# Antibody Fv designs against an Amycolatopsis DUF1579 domain-containing protein

The target is a DUF1579 domain-containing protein from Amycolatopsis, with the sequence: MDTRLIGYWSDQEVHPGSPEYTELGFRADGSGWMYWASWSTEFVVHRFGWHLPAPGMLIGRLHLTVGGEWSMDGGDVTHLAEYREEVDTVVELGWAIGPGPELTLDRPLDDALGGRRFRPVEEGGTDPTPAGA

The starting Fv, numbered sequentially along each chain: VH: QVQLLQSGAELVRPGSSVKISCKASGYTNKYSKNHWVKQRPGQGLEWIGQIRPLTGRTHYNGNFRDKATLTADKSSSTAYMHLSSLTSEDSAVYFCARDNGTIAAFEYWGQGTLVTVSA VL: DIQMTQSPASLSVSVGETVTITCRASENIGNFLIWYQQKQGKSPQLLVYAADILEDGVPSRFSGSGSGTQYSLKINSLQSEDFGSYYCQHLRYSSSTFGAGTKLEIK

Predicted structure:
Amino acid sequence: MDTRLIGYWSDQEVHPGSPEYTELGFRADGSGWMYWASWSTEFVVHRFGWHLPAPGMLIGRLHLTVGGEWSMDGGDVTHLAEYREEVDTVVELGWAIGPGPELTLDRPLDDALGGRRFRPVEEGGTDPTPAGA
Amino acid sequence: QVQLLQSGAELVRPGSSVKISCKASGYTNKYSKNHWVKQRPGQGLEWIGQIRPLTGRTHYNGNFRDKATLTADKSSSTAYMHLSSLTSEDSAVYFCARDNGTIAAFEYWGQGTLVTVSA
Amino acid sequence: DIQMTQSPASLSVSVGETVTITCRASENIGNFLIWYQQKQGKSPQLLVYAADILEDGVPSRFSGSGSGTQYSLKINSLQSEDFGSYYCQHLRYSSSTFGAGTKLEIK
């Protein structure tokens, strides 16, 4: 199993000042999550299983989507989950890690949202799913 | 290509109400929101509020919180704005708009609905 | 409430000139600054979002810039089709305000 993908990734440094933010978490147990948020106080979380069937190929099986709005008080971010959907969606995409390191996907994990180029999160990510995930 | 088609012009009396519709056709982003904007003759643009069709969640400009009520029917891809207790101050063109879901910019605009409040 | 101060209110210029329109927010809006063009009797059309990203199909003579509370729209080498009204907008925190607008007129 290619272990370079395992960890936490963010597109924040790729587009400083972007009105949106995407984070990916890939865990060694084959679980993962995608977090998207905007400065218009929206967020979406996808939870998925993943595996690498071939070099440069990623399969994600989405099984949960949670979304809603976030708010900030004194620098603390709070998420209000407004919907929760159990899904069974398979996504197949190409991936590569280049200099930087920089993770590149050949398409977004959710085509309705952005996020294709990512840098490592050195402080380790926190799963953003609201309680009960 | 998204198109937004609004309901037709309204000529109404003071104290009455109107409901304006905005139907989207073509592909729309699942997370997109509907917005409403007022423009009085010769005046600028004034944001009224927004609704997320996915959840029905609304946010309003405070000046319109007691004037406008936003609803959406996601099965028909139609957003609605109800304006109550109409006065001459409410005579305007009302636009619906739709953002692209990721950046909140109003990428698509309806043609506008003229509301004329006349005694 | 975030107020948007747009200037100038009107501008009379000739084809080929360079124009700058400014927008000042009463507090930091990040890069949630949007620019629209509205021609007489028409719906507004998106020009720039995220302060400096041009919408598809917008000519490269348009550019946006700024951060924090101060933002600008620049039109290089003005064309006859660029006359009309321009509006800035913020949409941070599920709230929005438009600037009062700038009417760009032919001299």
């Amino acid at each position: 199993m290619d272990t370079r993908l395992i960890g936490y990734w963010s597109d924040q440094e790729v587009h400083p000042g972007s009105p949106e933010y995407t984070e990916l978490g890939f865990r060694a147990d084959g679980s993962g999550w995608m977090y998207w948020a905007s400065w218009s106080t929206e967020f979406v979380v996808h939870r998925f299983g993943w595996h690498l069937p071939a070099p440069g190929m990623l399969i994600g099986r989405l099984h949960l989507t949670v979304g809603g709005e976030w708010s900030m008080d004194g620098g603390d971010v709070t998420h209000l989950a407004e919907y929760r959907e159990e899904v069974d969606t398979v996504v197949e995409l190409g991936w590569a890690i280049g200099p930087g390191p920089e993770l590149t996907l050949d398409r977004p994990l959710d085509d309705a949202l952005g996020g294709r180029r990512f840098r490592p999160v050195e402080e380790g990510g926190t799963d953003p799913t609201p309680a009960g995930a | 290509q998204v198109q937004l088609l609004q309901s037709g012009a309204e000529l109404v009396r003071p104290g009455s109400s109107v409901k304006i519709s905005c139907k989207a056709s073509g592909y729309t982003n699942k997370y997109s929101k509907n917005h409403w904007v007022k423009q009085r003759p010769g005046q600028g643009l004034e944001w009224i509020g927004q609704i997320r069709p996915l959840t029905g969640r609304t946010h309003y400009n405070g000046n319109f919180r007691d004037k406008a009520t936003l609803t959406a029917d996601k099965s028909s891809s139609t957003a609605y704005m109800h304006l109550s207790s109409l006065t001459s101050e409410d005579s305007a063109v009302y636009f619906c708009a739709r953002d692209n879901g990721t950046i909140a910019a109003f990428e698509y605009w309806g043609q506008g609905t003229l509301v004329t409040v006349s005694a | 409430d975030i107020q948007m101060t747009q200037s100038p209110a009107s501008l009379s210029v000739s084809v080929g000139e360079t124009v700058t329109i400014t927008c000042r927010a009463s507090e930091n809006i990040g890069n949630f600054l949007i620019w629209y063009q509205q021609k007489q009797g028409k719906s507004p059309q998106l020009l720039v979002y995220a302060a400096d990203i041009l919408e598809d199909g917008v000519p490269s003579r348009f550019s946006g810039s700024g951060s924090g509370t101060q933002y600008s729209l620049k039109i290089n080498s003005l064309q006859s089709e660029d006359f009309g009204s321009y509006y800035c907008q913020h949409l941070r925190y599920s709230s929005s305000t438009f600037g009062a607008g700038t009417k760009l007129e032919i001299k």

All structures and binding changes here are computed predictions, not laboratory measurements.

## CDR-H1 and CDR-L3

The first mutant combines heavy Y to L at position 31 with light R to S at position 92. Predicted affinity falls sharply. In the starting design, heavy Y31 lies against target V44, A112 and L113 and hydrogen bonds to D110, while light R92 rests on target W39. The mutant cannot be placed reliably, so its contacts are unknown, and either edit could be responsible.

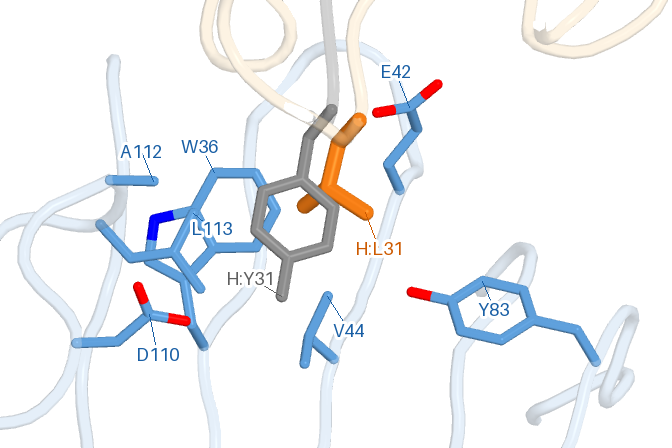
Heavy Y to L at position 31, with the old side chain in gray, the new one in orange and target residues, including V44, D110 and L113, in blue. Only one of the repeated predictions is pictured each time, with dashes for its possible hydrogen bonds; a bond that most other predictions lack is treated as absent in the text.

Heavy Y to E at position 31, with light S to A at position 94, is predicted to be strongly deleterious. Again the pose is uncertain. Glutamate would bring a negative charge near target D110, and alanine lacks the hydroxyl with which light S94 bonds to target T41 and the S40 backbone. Both large losses remove heavy Y31, which suggests that it matters. The starting design remains the parent sequence.

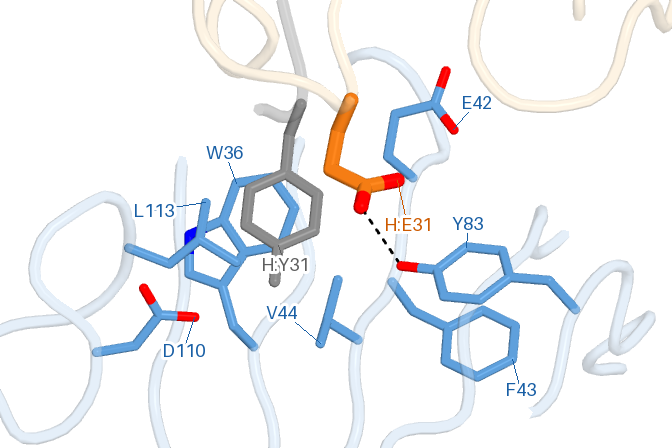
Heavy Y to E at position 31, near target V44, D110 and L113.

## CDR-H3 and its surroundings

With heavy N to V at position 34 and heavy N to L at position 100, the modelled interaction gets stronger. Neither position touches the target steadily, before or after. Elsewhere, heavy K33 and D99 gain hydrogen bonds to target S40, and the heavy G101 backbone gains one to S38, although some light chain contacts disappear. The hydrophobic replacements may help indirectly by settling the loops. Both edits enter the parent sequence.

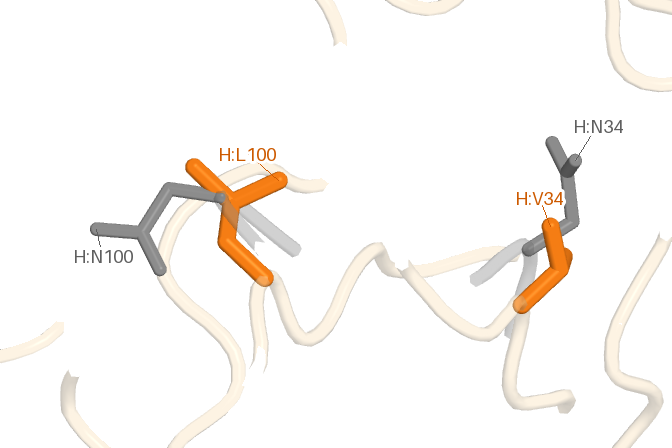
Heavy N to V at position 34 and N to L at position 100, with no target residue close enough to draw.

Heavy T to R at position 102 plus light S to A at position 96 is predicted to be neutral. The arginine turns the threonine's contact with target E20 into a salt bridge and reaches L113 and G114. Possibly offsetting this, heavy K33 loses its salt bridge to target E42, and heavy D99 and G101 lose their hydrogen bonds. Light position 96 has no steady contact in either form. Neither edit is kept.

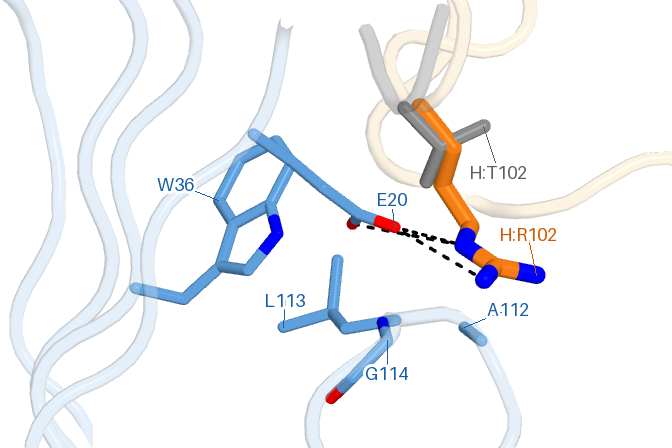
Heavy T to R at position 102, beside target E20, L113 and G114.

## The loops facing target S38 to E42, E69 and E82

Light Y to A at position 93, on its own, lowers predicted affinity. The tyrosine covers target T41, W70 and M72. Alanine touches T41 and E69 and bonds to T41 through its backbone, but no longer reaches W70 or M72, and heavy R57 loses its salt bridge to target E82. The ring seems useful in this pose, and it stays.

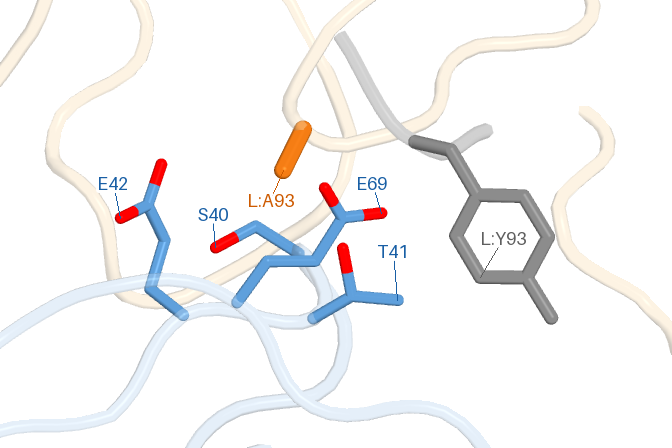
Light Y to A at position 93, with the old binder laid onto the new pose near target T41, E42 and E69.

The next mutant carries heavy R to K at position 57, heavy L back to N at position 100 and light N to H at position 31. The modelled interaction weakens. Heavy R57 forms salt bridges with target E69 and E82, whereas lysine only grazes E82. Light position 31 still meets target W39, and heavy position 100 still has no steady contact. The pose shifts, and heavy K33 and D99 lose their bonds to target S40. The cause cannot be assigned to one edit, and all are dropped.

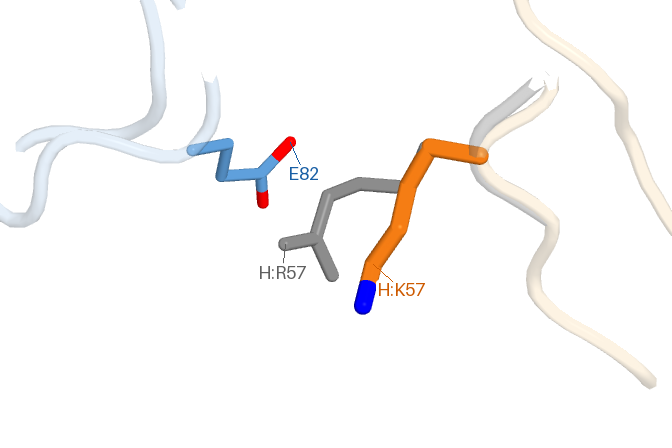
Heavy R to K at position 57, with the old binder laid onto the new pose beside target E82.

Predicted affinity falls with the single edit heavy T to G at position 102. Threonine leans on target E20, while glycine only brushes P19, W36, S38 and W39. Hydrogen bonds from heavy K33, D99 and G101 to target S38 and S40 also go. Losing the side chain may cost packing and leave the loop too flexible, so the parent sequence keeps threonine.

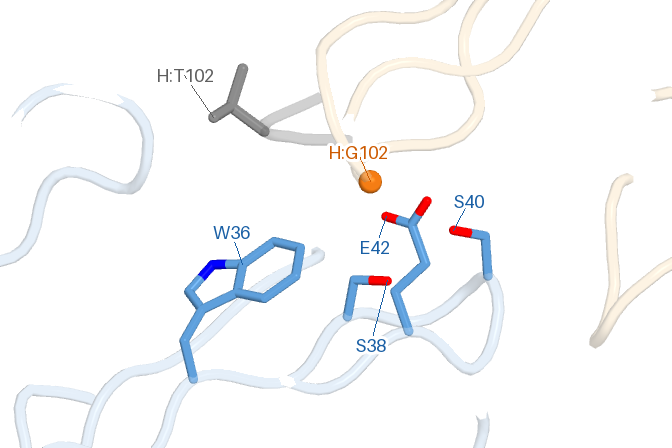
Heavy T to G at position 102, with the old binder laid onto the new pose near target W36, S38 and S40.

Together, heavy R to H at position 52, heavy A to R at position 104 and light A to G at position 50 are predicted to be deleterious. Heavy R52 lies along target E42, G68 and E69, with salt bridges to E69 and E82. Histidine, shorter and mostly uncharged, holds no steady contact with this acidic patch, a plausible cause of the loss. Heavy R104 only skims target E20, light G50 gives up the contact with target W39, and the pose moves. The parent sequence is unchanged.

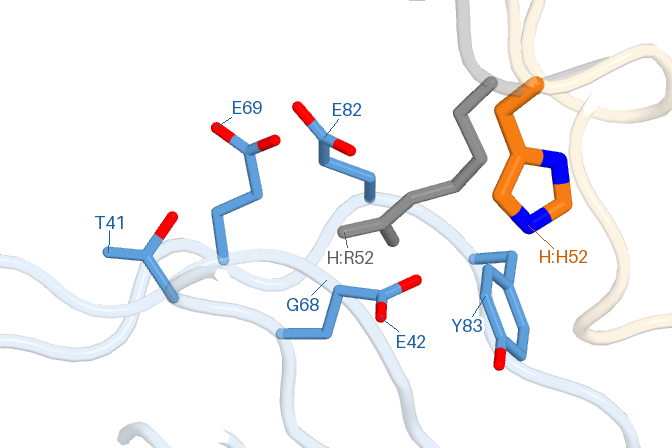
Heavy R to H at position 52, facing target E42, E69 and E82.

When heavy R to G at position 57, heavy G to I at position 101 and light N to D at position 31 are combined, predicted affinity rises. In a shifted pose, heavy I101 trades glycine's backbone bond to target S38 for packing against W36 and E42, and heavy Y31 gains a hydrogen bond to target H46. Light D31 stays on target W39. Heavy G57 forfeits the arginine's salt bridges, so these are dispensable here. A hydrophobic side chain suits the target tryptophan, but no edit is isolated. All three join the parent sequence.

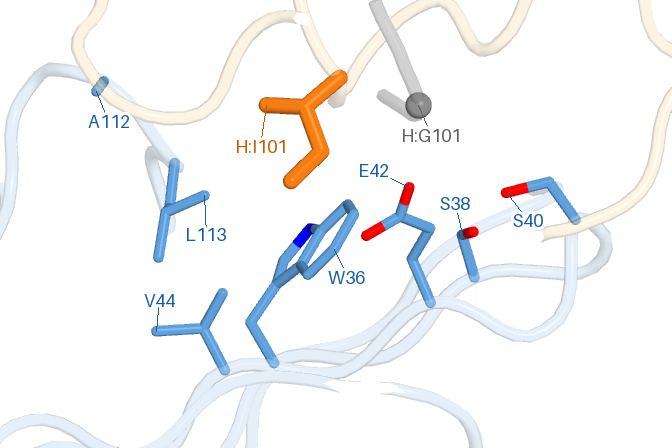
Heavy G to I at position 101, near target W36, S38 and E42.

Heavy K to R at position 30 with heavy T to W at position 102 leaves predicted affinity about level. The salt bridge from heavy position 30 moves from target E85 to D110, and the tryptophan settles against target E20 instead of the threonine's current partners, W36 and L113. The heavy I101 backbone gains bonds to target S38 and S40, while light chain contacts with P19 and W39 are lost. These exchanges may cancel out, and the edits are not retained.

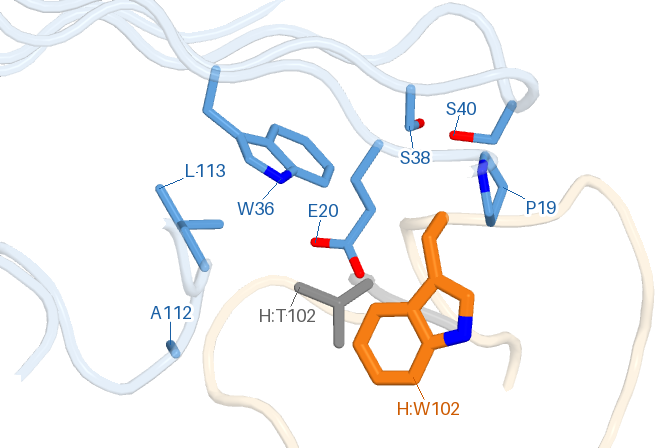
Heavy T to W at position 102, among target E20, W36 and L113.

The modelled interaction gets much weaker with heavy N to D at position 29, light Y to F at position 49 and light Y to R at position 93. Light Y93 now spans target T41, E42, G68, E69 and E82, hydrogen bonding to S40, T41 and E82. Arginine reaches only E69, and its salt bridge probably cannot replace that broad fit. The other edits change little visibly but may contribute: heavy D29 still touches target A112, and light F49, in the framework, loses a faint contact with target P19. None is carried forward.

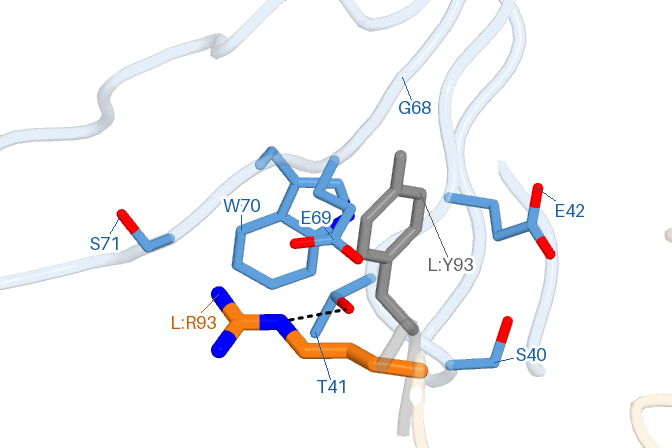
Light Y to R at position 93, near target T41, E42 and E69.

## The rim at target P19, W39 and Y83

Heavy L to Y at position 54, heavy T to V at position 102 and light D to W at position 31 jointly reduce predicted affinity. Heavy L54 rests on target Y83, a contact the bulkier tyrosine fails to hold, and the neighboring heavy R52 and T55 lose their bonds to target E82. Heavy V102 moves from target W36 and L113 to P19 and E20, with a backbone bond to W39. Light W31 remains on target W39. Disruption around heavy position 54 may explain the loss, and the set is discarded.

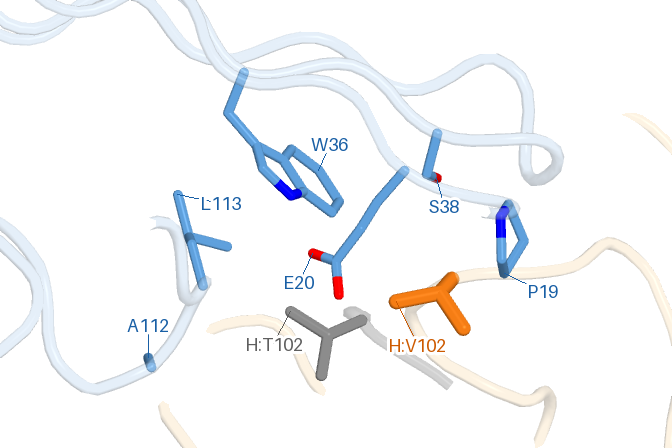
Heavy T to V at position 102, near target P19, E20, W36 and L113.

Heavy L to V at position 100 and light F to D at position 32 are predicted to be neutral as a pair. Heavy position 100 still makes no steady contact. Light D32 keeps the phenylalanine's contact with target W39 but not with S40, suggesting that the ring is not essential. The parent sequence stands.

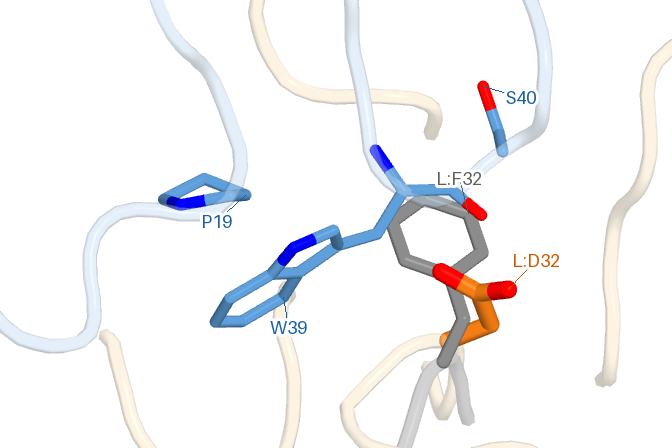
Light F to D at position 32, beside target P19, W39 and S40.

Light L to Y at position 91, made alone, is predicted to be beneficial. Leucine just grazes target S40 and tyrosine has no steady contact, so the effect appears indirect. The heavy I101 backbone gains hydrogen bonds to target S38 and S40, and heavy K30 meets target A112, while heavy T55 loses its bond to target E82. The larger ring may help position CDR-H3. This edit passes into the parent sequence.

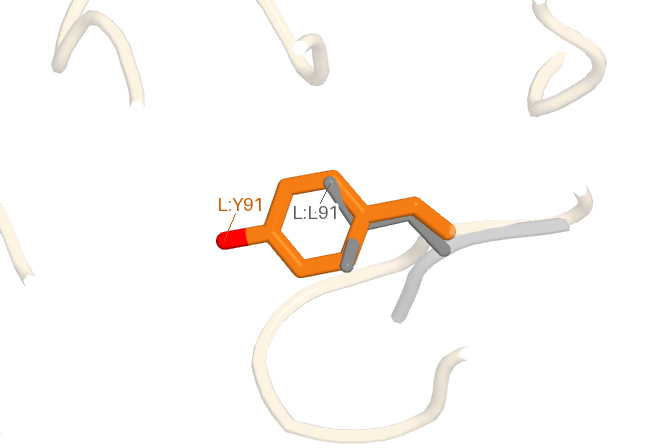
Light L to Y at position 91, with the old binder laid onto the new pose and no target residue close enough to draw.

## The CDR3 loops and CDR-H1

Predicted affinity hardly moves with heavy I to P at position 101, light R to T at position 92 and light Y to S at position 93. Proline keeps the contact with target W36 but loses the backbone bonds to S38 and S40. Light T92 gives up the arginine's salt bridge to target E69 and its bond to the W70 backbone. Light S93 exchanges the tyrosine's hydrogen bond to target E82 for bonds to S40 and T41. The pose shifts, so a small polar residue may suffice at light position 93 in this arrangement. The edits are not adopted.

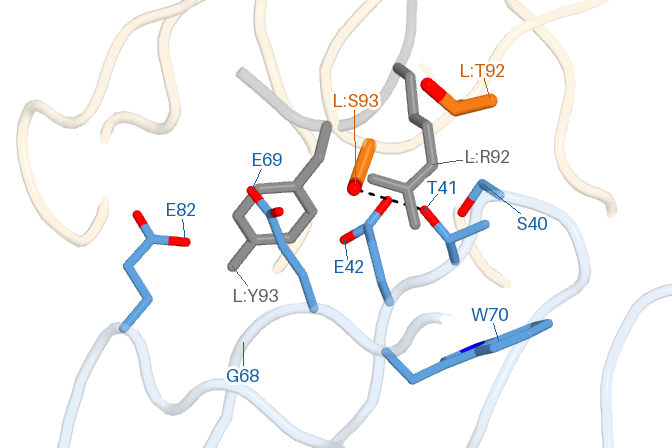
Light R to T at position 92 and Y to S at position 93, near target S40, T41, E69 and W70.

A mutant with heavy T to V at position 55, I to M at position 101 and T to S at position 102 has a weaker modelled interaction. Heavy V55 keeps target Y83 and adds E85, and heavy M101 preserves the isoleucine's contacts and adds target E42. Heavy S102 retains target E20 but loses P19 and the threonine's backbone bonds to W39 and S40. That echoes the glycine result, though the edits are not separated. The parent sequence is retained.

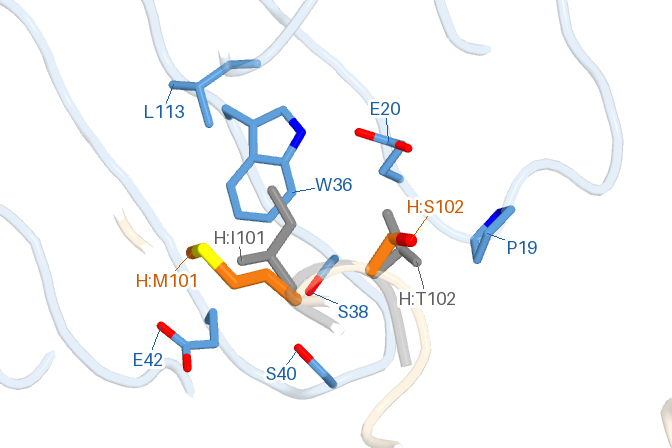
Heavy I to M at position 101 and T to S at position 102, near target E20, W36, S38 and S40.

For heavy Y to F at position 31 with light F to M at position 32, predicted affinity falls steeply. Heavy F31 still sits against target V44, A112 and L113 and adds T65, but without a hydroxyl it cannot bond to H46 or D110. Light M32 lies on target W39 and S40, where the phenylalanine touched T41. Heavy R52 also loses target E82, and heavy L54 loses Y83. Since light position 32 tolerated aspartate earlier, the missing hydroxyl is the likelier cause. Both edits are rejected.

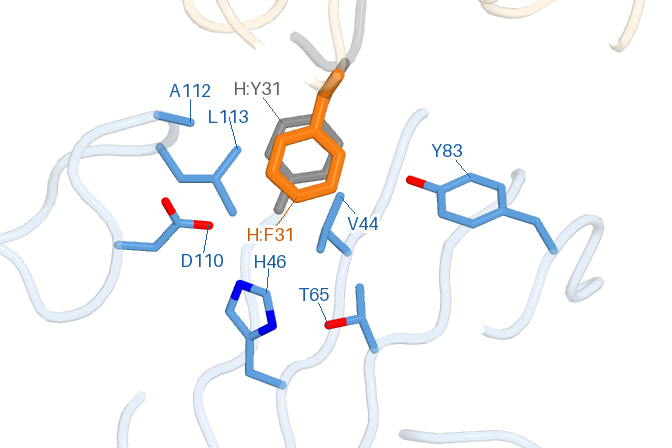
Heavy Y to F at position 31, near target V44, H46, D110 and L113.

## What the target wants

The best design overall carries heavy V34, G57, L100 and I101 with light D31 and Y91. Its predicted affinity is far above that of the start, and its interface is modelled with confidence.

Its sequence is: VH: QVQLLQSGAELVRPGSSVKISCKASGYTNKYSKVHWVKQRPGQGLEWIGQIRPLTGGTHYNGNFRDKATLTADKSSSTAYMHLSSLTSEDSAVYFCARDLITIAAFEYWGQGTLVTVSA VL: DIQMTQSPASLSVSVGETVTITCRASENIGDFLIWYQQKQGKSPQLLVYAADILEDGVPSRFSGSGSGTQYSLKINSLQSEDFGSYYCQHYRYSSSTFGAGTKLEIK

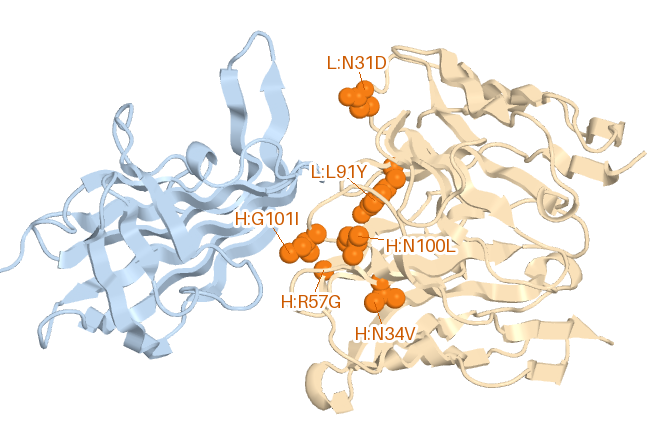
The final complex, with the target in pale blue, the binder in pale orange and side chains that differ from the start as orange spheres.

The predictions favor tyrosine at heavy position 31, with its ring against target V44, A112 and L113 and its hydroxyl toward H46 and D110. Every replacement accompanies a large loss, though always alongside another edit. They also favor positive charge at heavy K33 and R52, facing target E42 and E82, and leucine at heavy position 54 against target Y83.

In CDR-H3, the preferred arrangement has a hydrophobic residue at heavy position 101 against target W36, with the backbone at heavy positions 101 and 102 bonding to target S38 through S40. Threonine suits heavy position 102, and arginine and tryptophan appear tolerated. Light R92 and Y93 cover target T41, E69 and their neighbors, though a rearranged pose manages without them. Behind the contact surface, the predictions favor light Y91 and the hydrophobic pair at heavy positions 34 and 100.

The predictions argue against replacing heavy Y31, shrinking heavy T102 to glycine and trimming light Y93 to alanine. Less firmly, they disfavor histidine at heavy position 52, tyrosine at heavy position 54, serine or valine at heavy position 102 and arginine at light position 93. Despite the target's acidic surface, a new salt bridge does not by itself promise higher predicted affinity.